# Nanobody mutations against a RelE/ParE family toxin

The target was a type II toxin-antitoxin system RelE/ParE family toxin from Flavobacteriaceae.

Target sequence, possibly one domain of the protein: MEINFTTSANISFEDEIEFILRKWNLDEVEKFMNLVDDFVNNLSKNPYLGKKSNKRAIRVFVISKQTTVIYKVFDDINRIDVLYFWNNKRNPKDLKKYII

Starting nanobody, numbered sequentially rather than by an antibody scheme: QVQLQESGGGLVAAGGSLRLSCAASGNIFNILMTGWYRQAPGKERELVASIFSAGVTVYADSVKGRFTISRDNAKNTVYLAMASLKPEDTAVYYCAARHWWLNRENASGRFGYQYWGQGTQVTVSS

The predicted pose of the binder on its target:
Amino acid sequence: MEINFTTSANISFEDEIEFILRKWNLDEVEKFMNLVDDFVNNLSKNPYLGKKSNKRAIRVFVISKQTTVIYKVFDDINRIDVLYFWNNKRNPKDLKKYII
Amino acid sequence: QVQLQESGGGLVAAGGSLRLSCAASGNIFNILMTGWYRQAPGKERELVASIFSAGVTVYADSVKGRFTISRDNAKNTVYLAMASLKPEDTAVYYCAARHWWLNRENASGRFGYQYWGQGTQVTVSS
């Protein structure tokens, strides 16, 4: 299944990179990148890897203590859109536009 | 398939400055990051700096404060501005890039870079 990364996913991913650089170091960025790479590889094999949300076709997957990925499955065109890399320490109220 | 072409290498005196360029062509859409690596004779290739598609940058500790990575999206070109150069900066400098998806066949370096340029020699004389 084809995986597409939206503009919001790109920006939020790099926000997570900046957060890790600020709090830790480059070694921790490398570890995070490996987790994301593992997620992307597994998602291509199993689009339903993440948990269902209240919003149709939207799924969430916790990739680390810091970060949850939000994605949408388009079964009819065999495509997945990764929508957002959510920072788990943010106010959950701000998550609603992605999952409700 | 992405092709990377480095330029801007050369001989420079210690304390001097140099700017490397890396022009990308081919399937350049969906590139997650571009970076610079260097390899001195008898040493392993090491990360110098990388820039992500939305602009976040990372640097090796050895070059922080002296080197700056930047990008011109209109030219599909990534630059490495090198200042306060030292003899220990002498190396072949390689441009590298990767997509969001990892192709493990050709992936190398800390961040799984898939495409590599031919290298450009930087020599810093004392």
């Amino acid at each position: 299944m084809e995986i597409n990364f939206t503009t919001s996913a790109n920006i939020s991913f790099e926000d997570e990179i900046e957060f890790i650089l600020r709090k830790w170091n480059l070694d921790e960025v490398e570890k995070f990148m490996n987790l994301v790479d593992d997620f992307v590889n597994n998602l291509s094999k199993n689009p339903y890897l993440g948990k269902k949300s209240n919003k149709r076709a939207i799924r969430v997957f916790v990739i680390s203590k810091q970060t949850t990925v939000i994605y949408k499955v388009f079964d009819d065109i065999n495509r997945i859109d990764v929508l957002y890399f959510w920072n788990n320490k943010r106010n959950p109220k701000d998550l609603k536009k992605y999952i409700i | 398939q992405v092709q990377l072409q480095e330029s801007g290498g050369g001989l420079v005196a210690a304390g001097g400055s140099l700017r490397l360029s890396c022009a990308a062509s081919g399937n350049i859409f969906n590139i997650l990051m571009t970076g610079w690596y260097r390899q001195a004779p008898g040493k392993e290739r090491e990360l110098v700096a990388s820039i992500f598609s939305a602009g976040v940058t990372v640097y090796a500790d050895s070059v922080k404060g002296r080197f700056t990575i930047s990008r011109d999206n209109a030219k599909n070109t990534v630059y490495l501005a090198m200042a306060s150069l030292k003899p220990e900066d002498t190396a072949v400098y390689y441009c590298a890039a990767r997509h969001w998806w990892l192709n493990r066949e050709n992936a190398s370096g800390r961040f799984g870079y898939q495409y590599w340029g031919q290298g450009t020699q930087v020599t810093v004389s004392s």

All structures and changes in binding were computed predictions, not laboratory measurements.

## 1. R98E and W100F

Combining R98E and W100F in the binder's CDR3 produced a large predicted loss. Arg98 had formed a salt bridge with target Asp37, whereas Glu98, which shares the charge of Asp37, found no lasting partner. Trp100 had rested against target Phe5, Asn10, Phe13 and Phe85 and hydrogen-bonded to Asn10. The smaller Phe100, lacking the indole NH, kept only its packing against Asn10. Either mutation could have been costly, and the starting design remained the parent sequence.

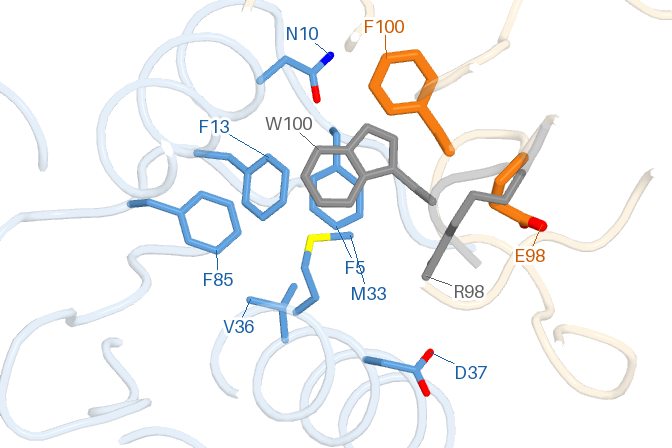
W100F and R98E are shown near target Phe5, Asn10, Phe13, Asp37 and Phe85, with old side chains in gray, new ones in orange and target residues in blue. Throughout, dashed lines are the polar contacts of just the one model drawn; only those that persist from model to model count as bonds in the text.

## 2. V56T and L102G

V56T in CDR2 and L102G in CDR3 together gave a predicted gain. Threonine resembles valine in shape but carries a hydroxyl group. Thr56 accordingly kept the packing against target Glu14 and Glu18 and the backbone hydrogen bond to Glu14, while adding side-chain hydrogen bonds to both glutamates.

Gly102 exchanged leucine's packing against target Asp37 for a backbone hydrogen bond to it. Nearby, binder Trp101 reached target Phe5 and Phe13, while Trp100 gave up Phe5 and its hydrogen bond to Asn10. A hydroxyl beside acidic residues was a plausible source of the gain, although it was not tested alone. Both mutations entered the parent sequence.

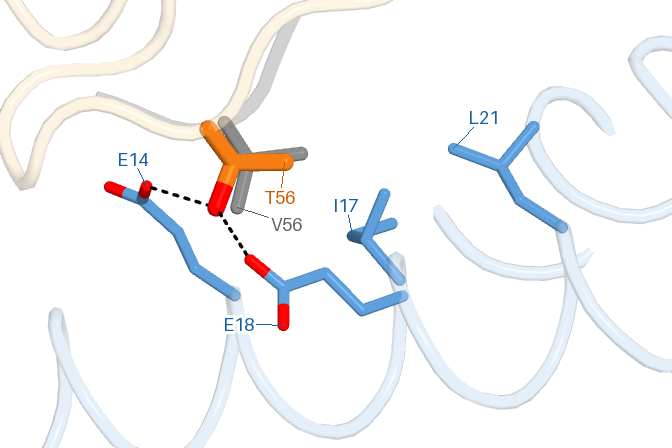
V56T is shown with target Glu14, Ile17, Glu18 and Leu21.

## 3. L32V, S53R and F111D

A large predicted loss followed L32V, S53R and F111D, one mutation in each CDR. Binder Phe111 had lain against target Leu26, Val29, Glu30 and Met33. Asp111 held none of these contacts, and a carboxylate was probably a poor match for a largely nonpolar patch bordered by a glutamate. Arg53 kept the backbone hydrogen bond to target Glu14 but lost the one made by serine's hydroxyl, while Val32 picked up target Phe13. The binder also shifted on the target, which made individual effects hard to separate. The mutations were discarded.

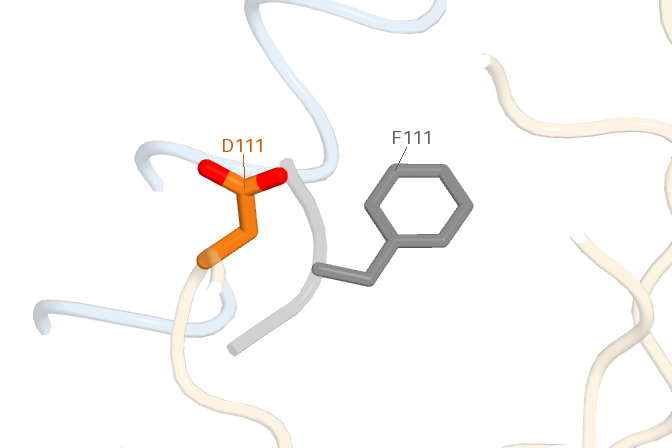
F111D is shown with the old binder laid onto the new pose, where no target residue is close enough to be drawn.

## 4. R98T and G102S

The step pairing R98T with G102S resulted in a predicted loss. Short, neutral Thr98 could not replace arginine's salt bridge to target Asp37, and Ser102 did not maintain glycine's backbone hydrogen bond to the same residue. Binder Asn103 also lost a backbone hydrogen bond to target Asn41. Renewed packing by binder Leu32 and Trp100 apparently did not offset these polar losses, and the parent sequence was retained.

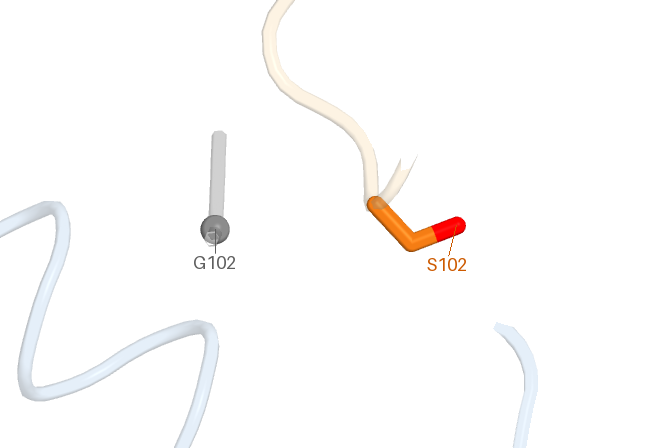
G102S is shown with the old binder laid onto the new pose, with no target residue near enough to appear.

## 5. F52M and R98D

With F52M and R98D, the predicted loss was large. The ring of Phe52 in CDR2 had contacted target Phe13, Glu14 and Met33. Flexible Met52 lay against Glu14 and Ile17 but no longer reached Phe13 or Met33, suggesting that hydrophobicity alone did not substitute for the ring. Asp98, like Glu98 earlier, removed the salt bridge to target Asp37 and supplied nothing in its place. Neither mutation was kept.

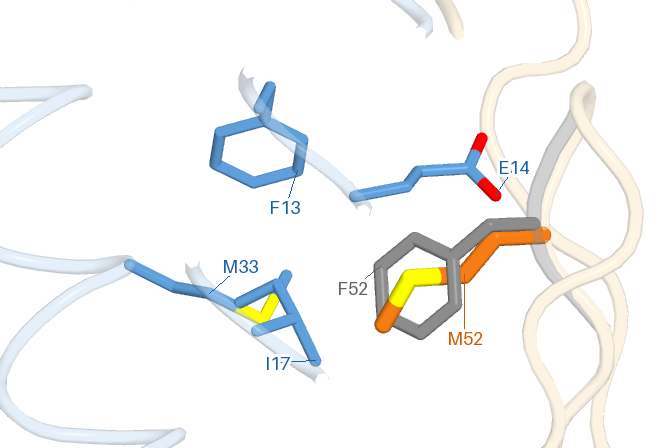
F52M is shown with target Phe13, Glu14, Ile17 and Met33.

## 6. A54V and G102P

Introducing A54V and G102P yielded a predicted gain. In CDR2, Val54 preserved alanine's contacts with target Ile11 and Glu14, including the backbone hydrogen bond, and its extra bulk reached Asn10. Pro102, which has no backbone NH, gave up the hydrogen bond to target Asp37 and instead settled against Asp37 and Val40. Its ring may also have stiffened CDR3 in a useful shape.

Binder Trp101 withdrew from target Phe5, Phe13 and Met33. Meanwhile, binder Trp100 regained Phe5, Leu32 regained Phe13, and Ser53 hydrogen-bonded to Asn10. The gain could not be assigned to either mutation alone, and both were carried forward.

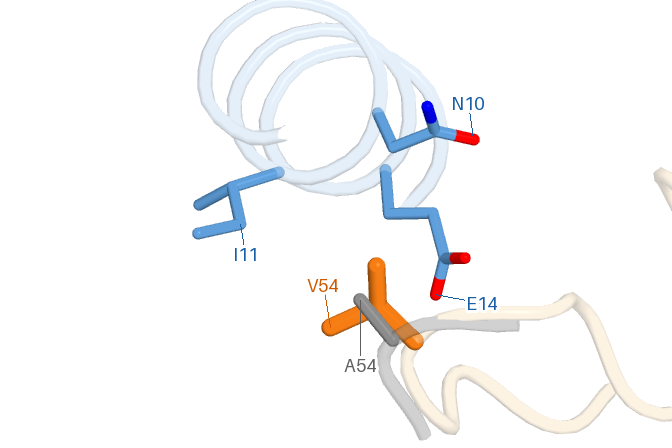
A54V is shown with target Asn10, Ile11 and Glu14.

## 7. W100V and R110D

W100V and R110D caused a large predicted loss. Val100 only grazed the target where tryptophan had spanned Phe5, Asn10, Phe13 and Phe85. Arg110 had formed salt bridges with target Asp27 and Glu30 and leaned against Leu26, whereas Asp110 placed a negative charge beside Glu30, where repulsion would be expected. CDR2 loosened as well, with Phe52 losing target Phe13 and Ser53 losing hydrogen bonds to Asn10 and Glu14. The parent sequence was unchanged.

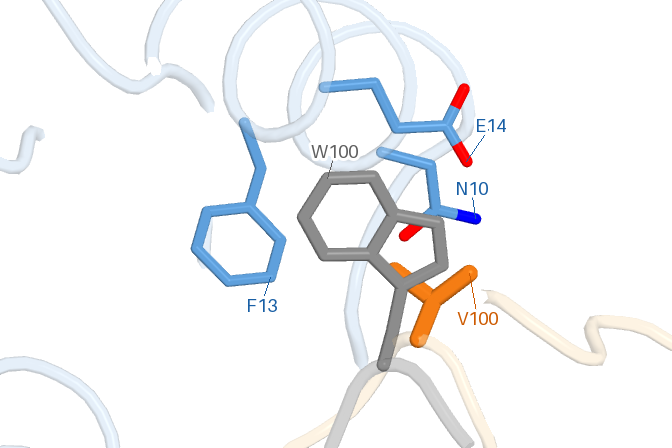
W100V is shown near target Asn10, Phe13 and Glu14, with the old binder laid onto the new pose.

## 8. F29D, G55V and W101I

For F29D, G55V and W101I, the result was a predicted gain. In CDR3, Trp101 had only brushed target Val40, while the smaller, branched Ile101 made a hydrophobic contact with Ile3. Val55 retained glycine's backbone hydrogen bond to target Glu14, and CDR1 position 29 had no persistent contact before or after mutation. Binder Ser53 lost its side-chain hydrogen bond to Glu14. The Ile101 contact offered the most visible explanation, but indirect effects of the other mutations could not be excluded. All three joined the parent sequence.

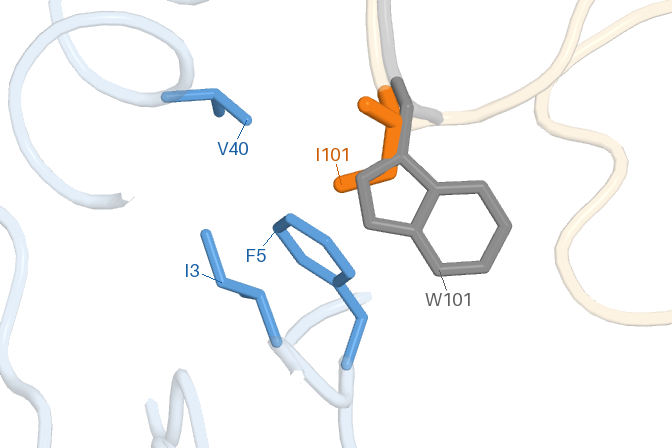
W101I is shown with target Ile3, Phe5 and Val40.

## 9. R98K and R104H

The CDR3 mutations R98K and R104H led to a predicted loss. Lys98 preserved the salt bridge to target Asp37 and added packing against target Met33. Arg104 had formed a salt bridge with target Asp38 and a hydrogen bond to the backbone of Asn34, but His104, shorter and mostly uncharged, merely skimmed Asn41. The contacts therefore pointed to position 104 as the likelier cause, although lysine was not tested separately. Both arginines stayed.

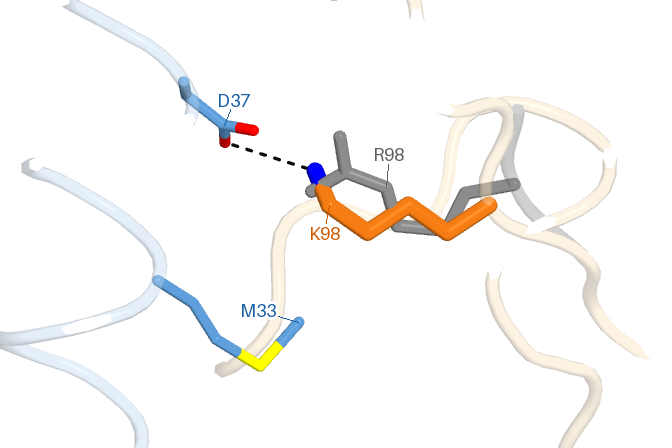
R98K is shown with target Met33 and Asp37.

## 10. N30G, M33I and P102L

A predicted loss accompanied N30G, M33I and P102L. In CDR1, Gly30 gave up a marginal contact with target Ile3, and Ile33 scarcely reached target Met33, against which the binder's own Met33 had rested. Leu102 lost proline's contact with target Val40 and only brushed Asp37. Binder Phe52, Val58 and Phe111 also shed some packing, suggesting a generally looser fit. The variant was set aside.

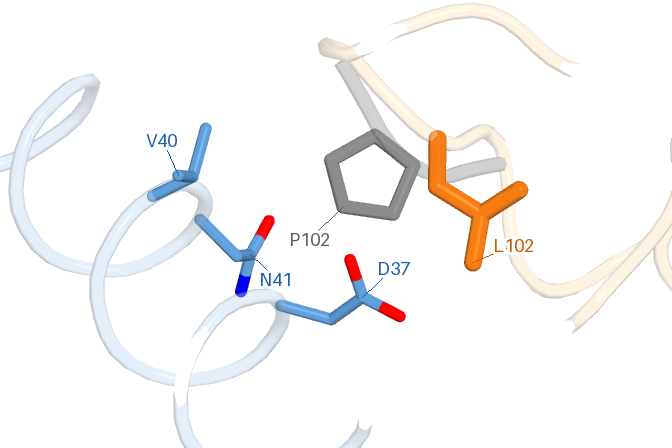
P102L is shown with target Asp37, Val40 and Asn41.

## 11. L32Y and W100I

L32Y with W100I brought a large predicted loss. Tyr32 contacted target Phe13 just as leucine had. Ile100, however, kept only Phe5, losing Asn10, Phe13 and Phe85, and could not donate tryptophan's hydrogen bond. Binder Ser53 also lost its hydrogen bond to target Asn10, and Arg110 its contact with Leu26. An aliphatic side chain again seemed unable to replace the broad indole, and neither mutation was adopted.

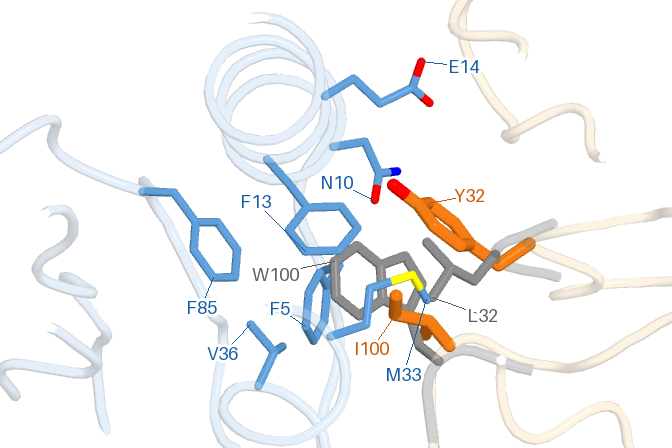
W100I and L32Y are shown near target Phe5, Asn10, Phe13, Met33 and Phe85.

## 12. S53Q and W100L

The combination of S53Q and W100L gave a predicted loss. Gln53 reproduced serine's hydrogen bond to target Asn10 and its backbone bond to Glu14. Leu100, like isoleucine, retained only target Phe5. Because the contacts at position 53 were preserved, removal of the tryptophan was the more probable cause. The parent sequence was kept.

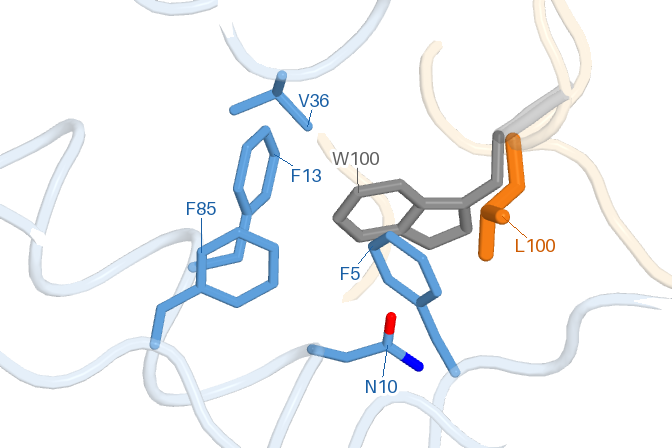
W100L is shown with target Phe5, Asn10, Phe13, Val36 and Phe85.

## 13. S53Q, W100L and P102S

When S53Q, W100L and P102S were made together, the predicted loss was large. Gln53 and Leu100 behaved as in the preceding step. Ser102 made only glancing contact with target Asp37 and Asn41, in place of proline's packing against Asp37 and Val40. Binder Ile101 reached Val40, but the contact between binder Met33 and target Met33 disappeared. This variant differed from the previous one only by P102S, so its larger loss supported proline over serine in this background. It was not carried forward.

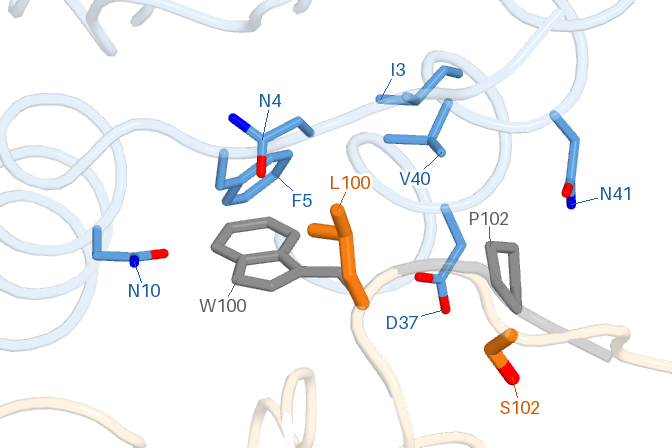
W100L and P102S are shown near target Phe5, Asn10, Asp37, Val40 and Asn41.

## 14. F52R and F111W

F52R and F111W produced a large predicted loss. The variant could not be placed reliably on the target, so its contacts could not be interpreted. In the parent sequence, Phe52 had covered target Phe13, Glu14, Ile17 and Met33, and Phe111 had met Leu26, Glu30 and Met33. A charged arginine may have suited the first, mostly nonpolar patch poorly, and tryptophan may have crowded the second. Both phenylalanines were retained.

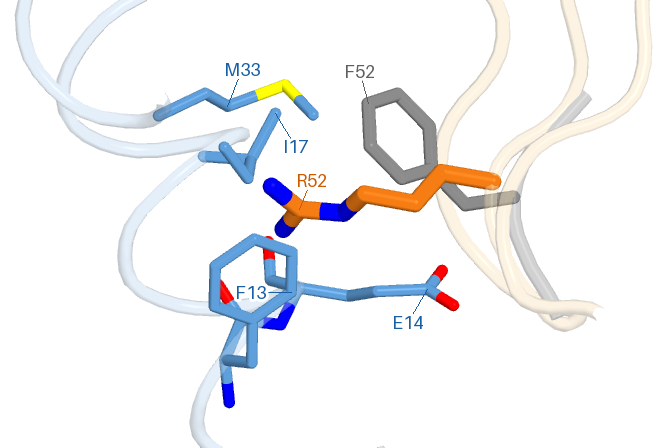
F52R is shown near target Phe13, Glu14, Ile17 and Met33, with the variant laid onto the earlier design's pose.

## 15. F52V and R110K

Substituting F52V and R110K also resulted in a large predicted loss, and the binding orientation was uncertain. Valine was probably too small to cover the surface between target Phe13, Ile17 and Met33. Lysine conserved the charge at position 110, but whether it could reproduce arginine's salt bridges to target Asp27 and Glu30 remained unknown. The mutations were dropped.

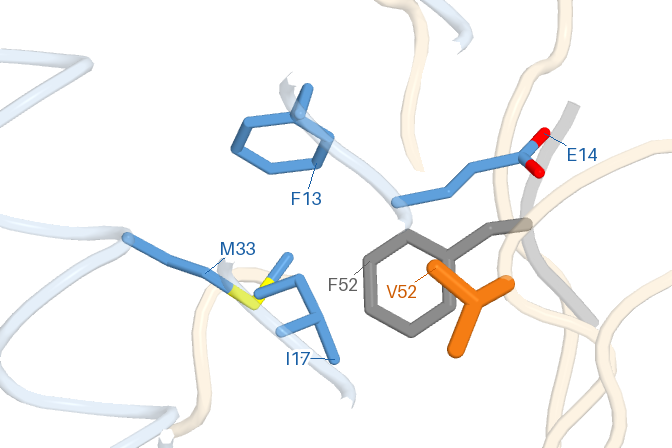
F52V is shown with target Phe13, Glu14, Ile17 and Met33.

## 16. N30R, F52S and R110Q

N30R, F52S and R110Q together gave a large predicted loss, with no dependable model of the complex. Asn30 had made only slight contact with target Ile3. By contrast, F52S removed a well-packed aromatic ring, and R110Q removed the charge that had paired with target Asp27 and Glu30. Either could plausibly have disrupted the interface, and the parent sequence stood.

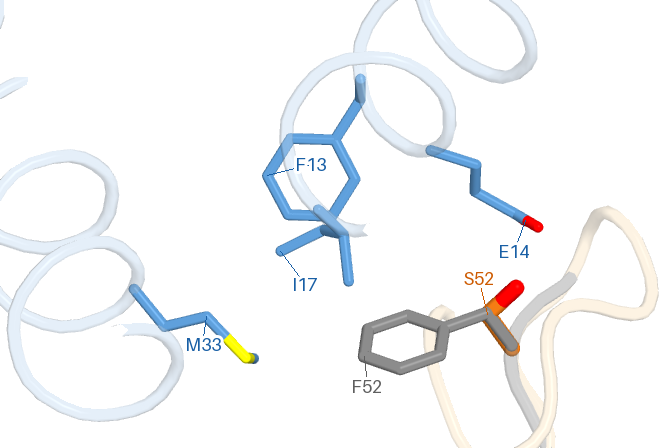
F52S is shown near target Phe13, Glu14, Ile17 and Met33, with the variant laid onto the earlier design's pose.

## Final design and target preferences

The best design came from step 8 and carried F29D, A54V, G55V, V56T, W101I and L102P. It showed a large predicted gain over the starting nanobody, with a confidently modelled interface.

Final sequence: QVQLQESGGGLVAAGGSLRLSCAASGNIDNILMTGWYRQAPGKERELVASIFSVVTTVYADSVKGRFTISRDNAKNTVYLAMASLKPEDTAVYYCAARHWIPNRENASGRFGYQYWGQGTQVTVSS

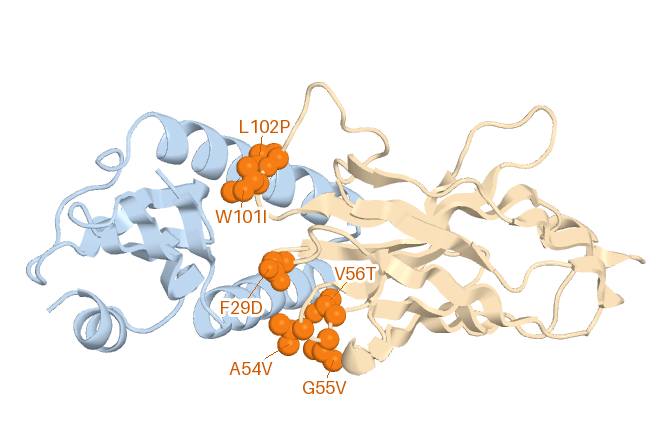
The final complex is shown with the target in pale blue, the binder in pale orange and the side chains that differ from the start as orange spheres.

The predictions favored aromatic side chains on the target's nonpolar surface: binder Trp100 against Phe5, Phe13 and Phe85, Phe52 against Phe13, Ile17 and Met33, and Phe111 against Leu26 and Met33. They also favored arginines facing its acidic residues, with Arg98 at Asp37, Arg104 at Asp38, and Arg110 at Asp27 and Glu30. Every variant that replaced one of these binder residues showed a predicted loss, although each carried other mutations too.

Around this core, the predictions favored preserving the CDR2 backbone hydrogen bonds to target Glu14 and placing a small hydroxyl-bearing residue at position 56, beside Glu14 and Glu18. Compact nonpolar residues suited the margins, with binder Val54 at Ile11, Ile101 at Ile3 and Pro102 at Val40. The changes to avoid, by the same predictions, were smaller side chains at binder positions 52 and 100, serine at 102, and acidic residues at 98, 110 or 111.